The target is a DUF86 domain-containing protein from Microbacteriaceae.

Target sequence: MSFEPVPRRDAADRPRHDLANLQDELRRIERRLEERVVGGDRAVFLDGSDSYDAASMAVVRLHGVLERREYAFLLDAVSDTEMRAISTIRNTVSHGGYRSMDDESFWETATLQLPDLVLRLIARADAEPGASGR

Starting nanobody (VHH), numbered sequentially along the chain: QVQLQESGGGLVQAGGSLRLSCAASGITSSNKQMAWYRQTPGKQRERIAIILSNGRTFYVDSVKGRFTISRDDAKNTMYLQMNSLIPEDTAVYYCNLYAYSRDPWEQFWGRGTQVTVSS

Predicted structure:
Amino acid sequence: MSFEPVPRRDAADRPRHDLANLQDELRRIERRLEERVVGGDRAVFLDGSDSYDAASMAVVRLHGVLERREYAFLLDAVSDTEMRAISTIRNTVSHGGYRSMDDESFWETATLQLPDLVLRLIARADAEPGASGR
Amino acid sequence: QVQLQESGGGLVQAGGSLRLSCAASGITSSNKQMAWYRQTPGKQRERIAIILSNGRTFYVDSVKGRFTISRDDAKNTMYLQMNSLIPEDTAVYYCNLYAYSRDPWEQFWGRGTQVTVSS
């Protein structure tokens, strides 16, 4: 005889599983910014560069996190102004970023504002009831 | 009101060291990002070092290994230890603070301190 089938996780564990997935995703976004964006040179921060692409993907992933209903509690830690900025950049990046992107503003967002926001979101997720120590 | 005051600049011979300080007042937040910028005449202000709220530090290549940014949160003071100085490091150095709020993101700047490295 092989083995008993493993039961599907209890529905009471779902919020804890979702929260662990969130914590993992926020850490990945943090690492992307810190490893490929924050220490970069403004002069090379142009469409097509590694740091620009990494910053663009960080915004896309972050926007995706903030849109999920199961993560709506994160909005306690995000201002309306920040939410609009993230959405604007994500829309511009998704449509090819032609002449509408202000690269100086994007540089400031990617190297100053987003690293701080992501750390605030990590802290908020870690404080949510049911968070594990990972 | 947030105010930043740099100190520790001056004249130093190549190969020498300086330690810059940036004292911050009017801050009510414990989670803050701070950075050092420098500017030479005729050029744009350049961010050379940053310390994130989680304490991680990042440097541009031209100063990596020679400069160290650090922060004393109890004193609301940031430092830049500058070693192995070369004449190309001659610039006005500015302290920068990013402080989170529910309003639009805000940056604060010091007035700058001159560093001159003689050959």

All structures and binding changes here are computational predictions, not measurements.

## Variant 1

Q: The binder's Asn31 (CDR1) grazes target Asp116, and its Pro104 (CDR3) grazes target Thr81. What do p.Asn31Asp and p.Pro104Leu do together?

A: They bring a large predicted loss, and the model cannot place the binder reliably. Asp31 may repel target Asp116, or removing proline may loosen CDR3.

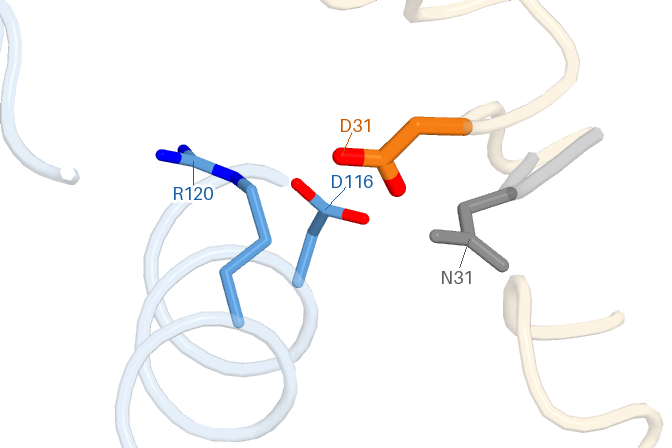
The p.Asn31Asp swap near target Asp116 and Arg120, with the old side chain gray, the new one orange and target residues blue. Only one of the repeated predictions is pictured each time, with dashes for its possible hydrogen bonds; only those that persist from model to model count as bonds in the text.

## Variant 2

Q: In CDR3, Tyr100 rests against target Arg120, and Arg102 hydrogen-bonds to the target backbone at Asp76 and Val78. How does p.Tyr100Thr with p.Arg102Pro fare?

A: Predicted binding is essentially unchanged, so the starting design stays. Thr100 hydrogen-bonds to target Asp116, while Pro102 has no lasting contact. Either the old contacts matter little or the new bond compensates.

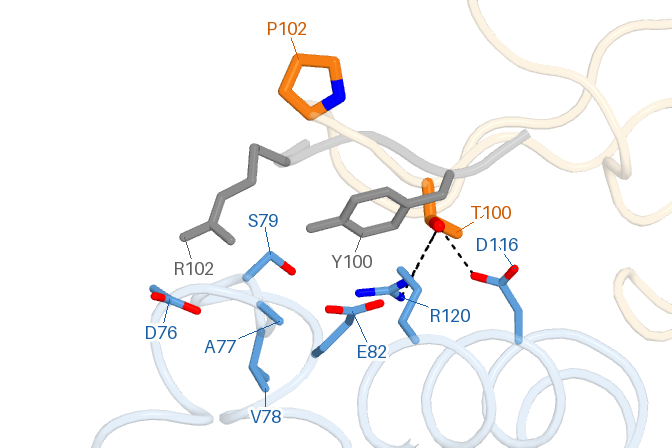
The p.Tyr100Thr and p.Arg102Pro swaps with target Asp76, Val78, Asp116 and Arg120.

## Variant 3

Q: In CDR2, Ser53 brushes target Asp116 and Leu119, while Asn54 hydrogen-bonds to target Glu30 and Glu34 and touches Leu119. Arg102 binds the target backbone. What follows from p.Ser53Asp, p.Asn54Asp and p.Arg102Asp?

A: The modelled interface deteriorates sharply, leaving no dependable pose. Three added carboxylates facing an acidic surface probably cause repulsion.

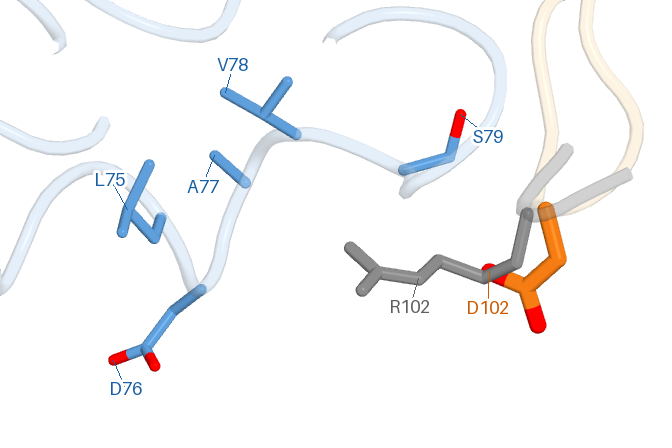
The p.Arg102Asp swap, overlaid on the earlier design's pose, beside target Leu75 to Ser79.

## Variant 4

Q: Gln33 in CDR1 lies against target Leu112 and hydrogen-bonds to its backbone. What is the effect of p.Gln33Met?

A: It is predicted to weaken binding. Met33 touches target Leu112 and Asp116 but lacks glutamine's hydrogen-bonding amide, which suggests that nonpolar contact cannot replace the backbone bond.

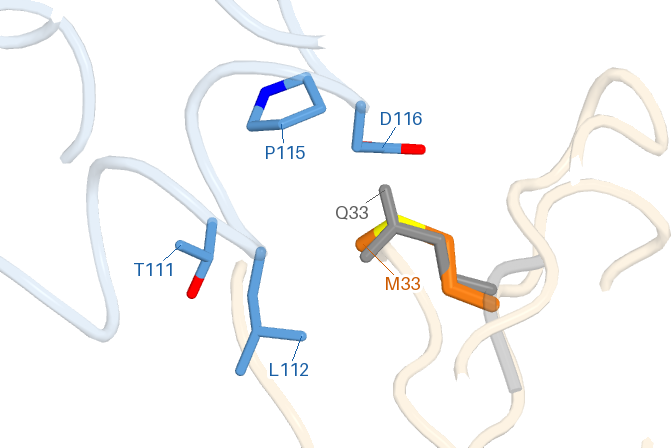
The p.Gln33Met swap with target Leu112 and Asp116.

## Variant 5

Q: Trp105 in CDR3 hydrogen-bonds to target Glu82 and sits against Glu82 and Gln113. What happens with p.Trp105Tyr?

A: The result is a predicted gain, making this the best design so far. Tyr105 lies against target Gln113 and hydrogen-bonds to it, although binder Gln33 loses its packing with target Leu112. A smaller ring with a hydroxyl may suit this polar patch better.

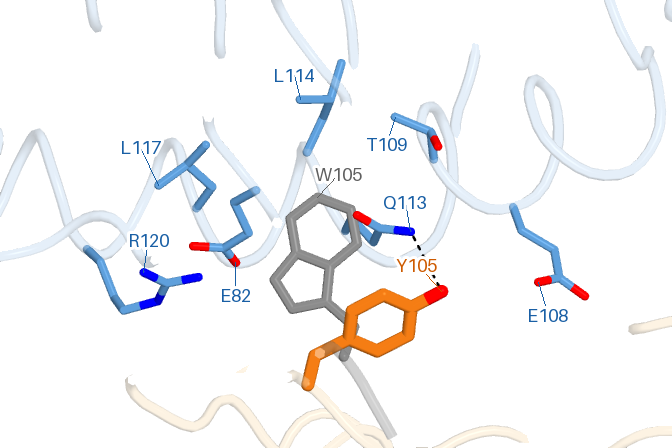
The p.Trp105Tyr swap among target Glu82, Gln113 and Arg120.

## Variant 6

Q: Arg56 in CDR2 forms a salt bridge with target Glu34. Tyr100 now contacts target Ser79, Glu82 and Arg120, and Tyr105 bonds to target Gln113. What comes of p.Arg56Trp, p.Tyr100Asn and p.Tyr105Asp?

A: A large predicted loss follows, and the binder's placement becomes uncertain. Tryptophan cannot keep the salt bridge, and Asp105 trades a ring for negative charge near target acids. Any of the swaps could contribute.

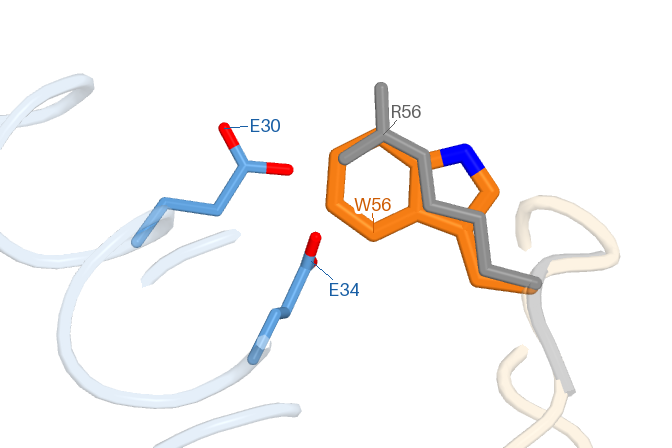
The p.Arg56Trp swap, superimposed on the earlier design's pose, with target Glu30 and Glu34.

## Variant 7

Q: Tyr100 leans on target Ser79, Glu82 and Arg120, and Asp103 in CDR3 hydrogen-bonds to target Thr81. How does the design respond to p.Tyr100Glu with p.Asp103Tyr?

A: The pair is predicted to weaken binding greatly. Neither new residue holds a contact, though binder Gln33 again packs against target Leu112. Glu100 may be repelled by target Glu82 and Asp116, and losing the Thr81 bond could add to the cost.

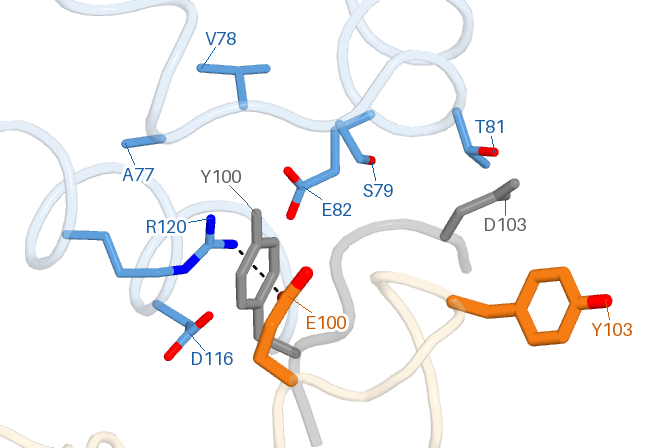
The p.Tyr100Glu and p.Asp103Tyr swaps near target Thr81, Glu82, Asp116 and Arg120.

## Variant 8

Q: Ile50 in CDR2 skims target Val38, Thr111 and Leu112. In CDR3, Ser101 brushes target Ser79, and Arg102 now only grazes target Asp76, Ser79 and Asp80. What do p.Ile50Gln, p.Ser101Gln and p.Arg102Met change?

A: The modelled interface holds about level, and variant 5 remains the best design so far. Gln50 hydrogen-bonds to the backbone of target Thr111, and binder Gln33 regains its Leu112 packing. However, framework Arg47 loses its bonds to the target backbone at Val38 and Thr111, and Gln101 and Met102 engage nothing consistently. These changes plausibly cancel.

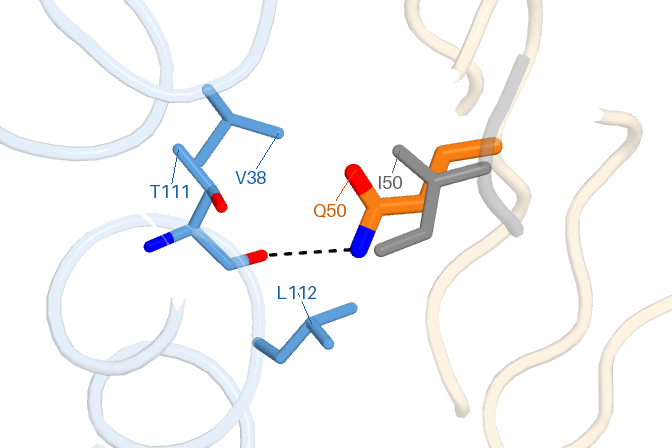
The p.Ile50Gln swap with target Val38, Thr111 and Leu112.

## Variant 9

Q: Gln33 hydrogen-bonds to the backbone of target Leu112. What does p.Gln33Ile do?

A: The predicted loss is large. Ile33 touches target Leu112 and Asp116 without the hydrogen bond. Binder Arg47 also loses its bond to the backbone of target Thr111, and binder Tyr98 leaves target Asp116. The missing amide probably matters, and isoleucine's branching may disturb its neighbours.

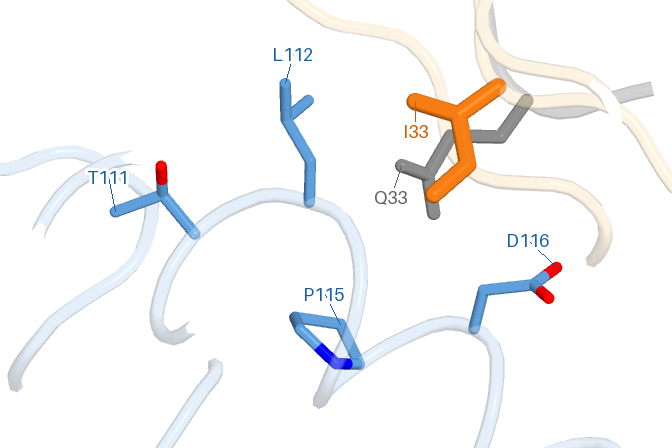
The p.Gln33Ile swap beside target Thr111, Leu112 and Asp116.

## Variant 10

Q: Asn54 rests on target Leu119. Tyr98 in CDR3 hydrogen-bonds to target Glu82 and contacts Gln113 and Asp116. Where do p.Asn54Phe and p.Tyr98Gly lead?

A: The modelled interface deteriorates severely, with no trustworthy binding position. Glycine removes a well-engaged ring and adds flexibility, while phenylalanine may fit poorly beside target Glu30 and Glu34. The two effects cannot be separated.

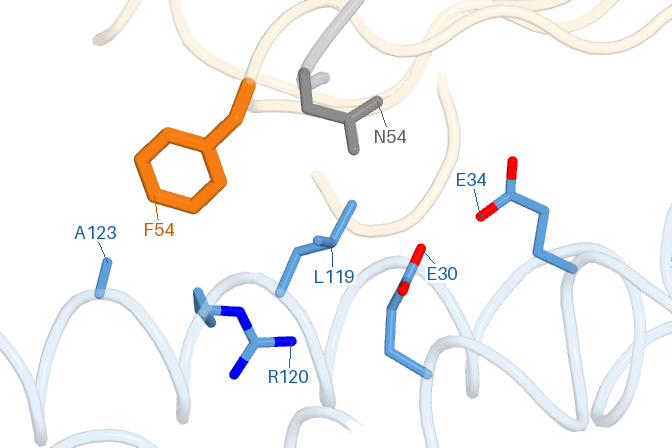
The p.Asn54Phe swap near target Glu30, Glu34 and Leu119.

## Variant 11

Q: Tyr100 sits against target Ser79, Glu82 and Arg120. What does p.Tyr100Arg do by itself?

A: There is no appreciable predicted change, and the swap is not kept. Arg100 finds no stable partner, binder Tyr105 shifts its packing from target Gln113 to Arg120, and binder Gln33 settles against target Leu112. The ring at position 100 appears dispensable.

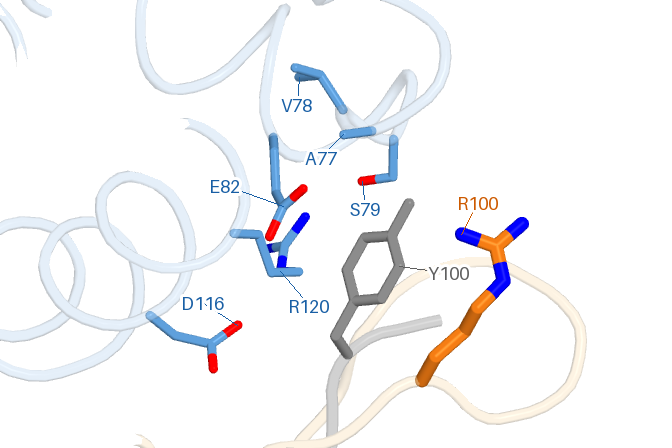
The p.Tyr100Arg swap with target Ser79, Glu82 and Arg120.

## Variant 12

Q: Gln33 bonds to the backbone of target Leu112, and Tyr100 contacts target Ser79, Glu82 and Arg120. What if p.Gln33Met and p.Tyr100Arg are combined?

A: Together they give a large predicted loss. Met33 touches target Leu112 and Asp116, while Arg100 forms a salt bridge with target Glu82 but lies against the like-charged Arg120. Binder Ile50 and Ser53 gain contacts, whereas Arg47, Leu52 and Tyr98 lose some. Since p.Tyr100Arg alone is neutral, removing the Gln33 amide is the likely cause.

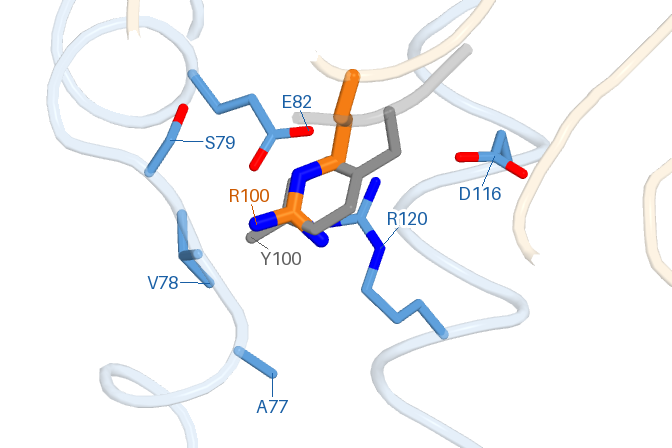
The p.Tyr100Arg swap in this variant, with target Glu82, Asp116 and Arg120.

## Variant 13

Q: In CDR2, Phe58 covers target Glu34, Val38 and Gly39, and Tyr59 just reaches Gly39. Arg102 grazes the target around Ser79. How do p.Phe58Trp, p.Tyr59Phe and p.Arg102His fare?

A: They are predicted to weaken binding markedly, and the model settles on no reliable arrangement. Position 58 has the most contact to lose, so tryptophan's bulk is a plausible but unproven cause.

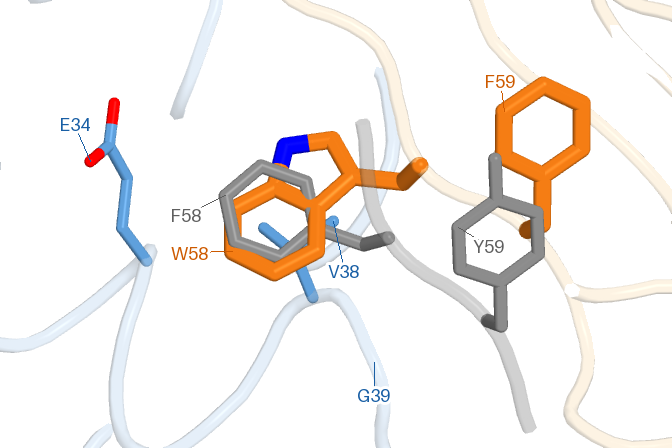
The p.Phe58Trp and p.Tyr59Phe swaps with target Glu34, Val38 and Gly39.

## Variant 14

Q: Thr57 in CDR2 has no regular target partner. Tyr98 bonds to target Glu82 and touches Gln113 and Asp116, while Tyr100 meets target Ser79, Glu82 and Arg120. What results from p.Thr57Pro, p.Tyr98Phe and p.Tyr100Arg?

A: The modelled interface improves, and all three swaps join the best design so far. Phe98 gives up the hydrogen bond but adds contact with target Leu112. Arg100 pairs with target Glu82, though close to the positive Arg120. Binder Pro104 gains contact with target Glu82, and binder Arg47 loses its bond to the backbone of target Thr111. Pro57 stays unengaged but may stiffen CDR2. No single swap can be credited.

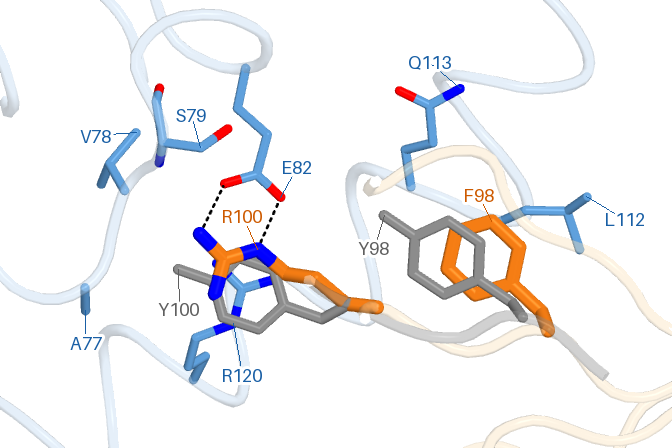
The p.Tyr98Phe and p.Tyr100Arg swaps with target Glu82, Leu112, Gln113 and Arg120.

## Variant 15

Q: Ile50 lightly touches target Val38, Thr111 and Leu112, Phe58 lies on target Glu34 and Val38, and Tyr105 rests on target Gln113. What do p.Ile50Asp, p.Phe58His and p.Tyr105Thr bring?

A: The predicted loss is steep, and the pose is unresolved. Likely costs include a charge in largely nonpolar surroundings, a more polar ring on target Val38 and a much shorter side chain at position 105.

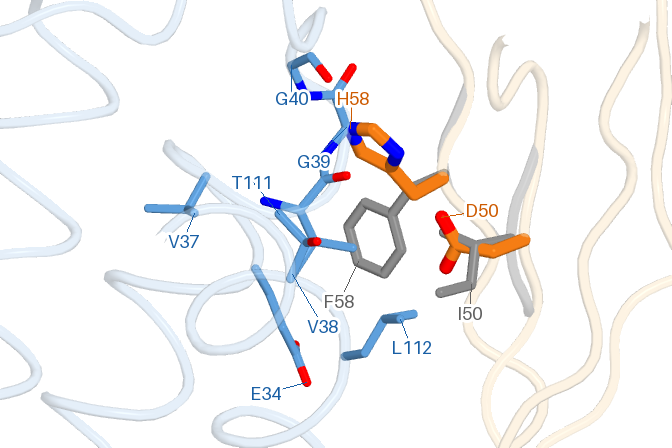
The p.Ile50Asp and p.Phe58His swaps, overlaid on the earlier design's pose, with target Glu34, Val38, Thr111 and Leu112.

## Variant 16

Q: Asn54 bonds to target Glu30 and Glu34 and touches Leu119, Arg56 pairs with target Glu34, and Pro104 contacts target Thr81 and Glu82. What follows from p.Asn54Asp, p.Arg56Lys and p.Pro104Ala?

A: Predicted binding weakens drastically, and the binder cannot be positioned with confidence. As in variant 3, Asp54 puts negative charge beside two target glutamates. Repulsion is plausible, but that swap is never tested alone.

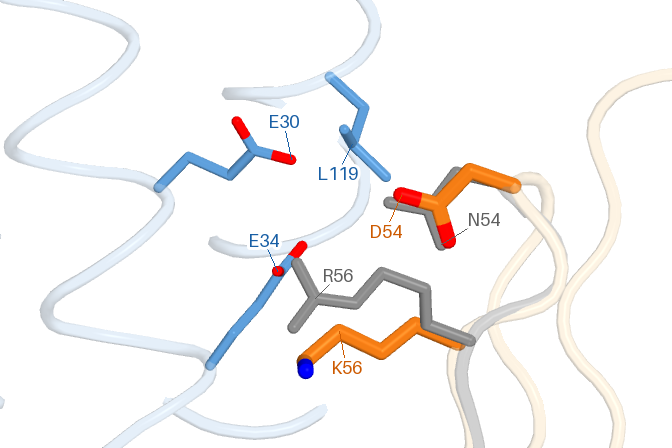
The p.Asn54Asp and p.Arg56Lys swaps, superimposed on the earlier design's pose, with target Glu30, Glu34 and Leu119.

## Variant 17

Q: In CDR3, Ala99 makes no consistent target contact, and Pro104 sits against target Thr81 and Glu82. What happens with p.Ala99Val and p.Pro104Glu?

A: The pair is predicted to strengthen binding and becomes the best design so far. Neither new residue keeps a target contact, so the effect seems indirect, perhaps through loop shape. Binder Asp103 now meets target Ser79, and binder Tyr105 gains packing and a hydrogen bond with target Glu82, while binder Phe98 leaves target Asp116.

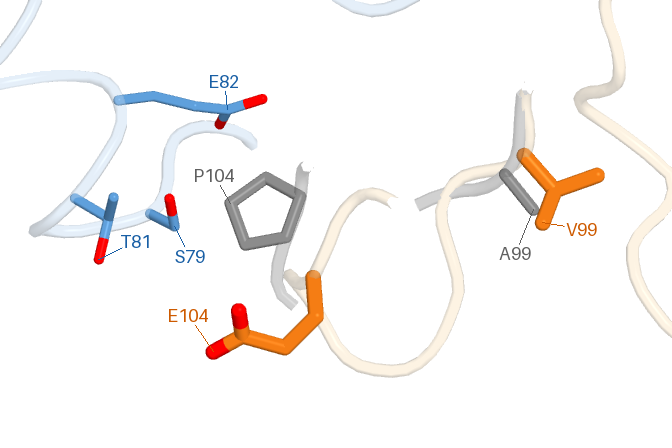
The p.Ala99Val and p.Pro104Glu swaps near target Ser79, Thr81 and Glu82.

## Variant 18

Q: Tyr105 now hydrogen-bonds to target Glu82, Asp116 and Arg120 and lies against Glu82, Gln113 and Asp116. What does p.Tyr105Leu do?

A: The modelled interface deteriorates substantially. Leu105 still touches target Gln113 and Asp116, but all the hydrogen bonds disappear. This site apparently needs a ring that carries a polar group.

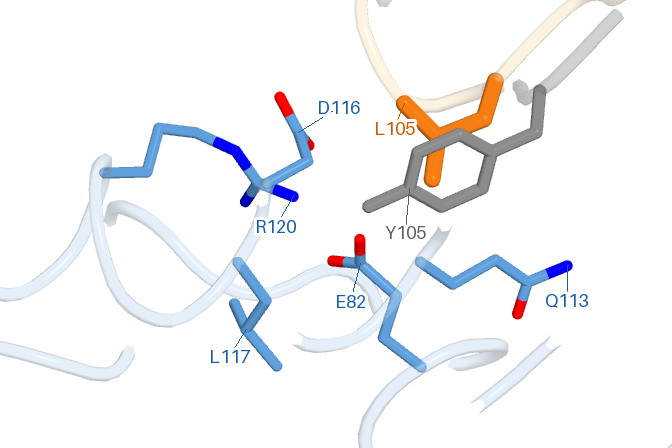
The p.Tyr105Leu swap among target Glu82, Gln113, Asp116 and Arg120.

## The final design

Variant 17 is the overall best, with a confidently modelled interface and a large predicted gain over the start. It carries p.Thr57Pro, p.Tyr98Phe, p.Ala99Val, p.Tyr100Arg, p.Pro104Glu and p.Trp105Tyr.

Final sequence: QVQLQESGGGLVQAGGSLRLSCAASGITSSNKQMAWYRQTPGKQRERIAIILSNGRPFYVDSVKGRFTISRDDAKNTMYLQMNSLIPEDTAVYYCNLFVRSRDEYEQFWGRGTQVTVSS

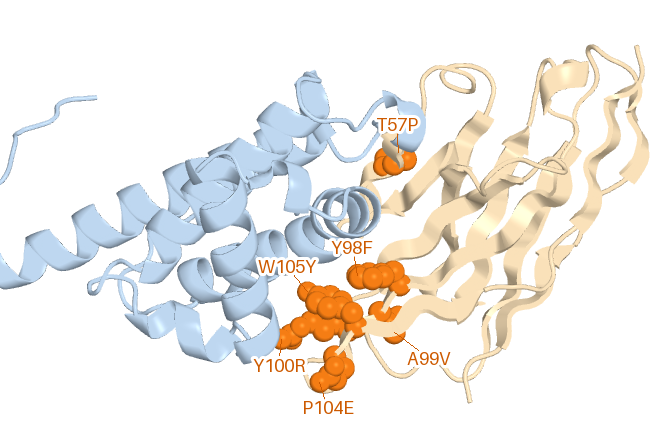
The final complex, with the target pale blue, the binder pale orange and side chains that differ from the start as orange spheres.

## What this target wants

The predictions favor a binder that answers this acidic, mostly helical surface with hydrogen-bond donors and well-fitted rings. Single swaps give the firmest evidence. Binder position 33 favors glutamine, bonded to the backbone of target Leu112, over methionine or isoleucine. Position 105 favors tyrosine, which can reach target Glu82, Asp116 and Arg120, over tryptophan or leucine.

Contacts and combined swaps also support binder Asn54 and Arg56 at target Glu34, Leu52 against target Glu34 and Pro115, and Phe58 over target Val38. Phe98 supplies a ring against target Leu112 and Gln113, and framework Arg47 engages target Val38, Trp107 and Thr111. Positions 100 to 102 look more tolerant.

The predictions discourage stripping polar groups from positions 33 and 105. Less certainly, they discourage replacing Phe58, removing the ring at 98, and adding negative charge that faces the target's acids, particularly at 54. An acid that stays clear of the target, like binder Glu104, can be accommodated.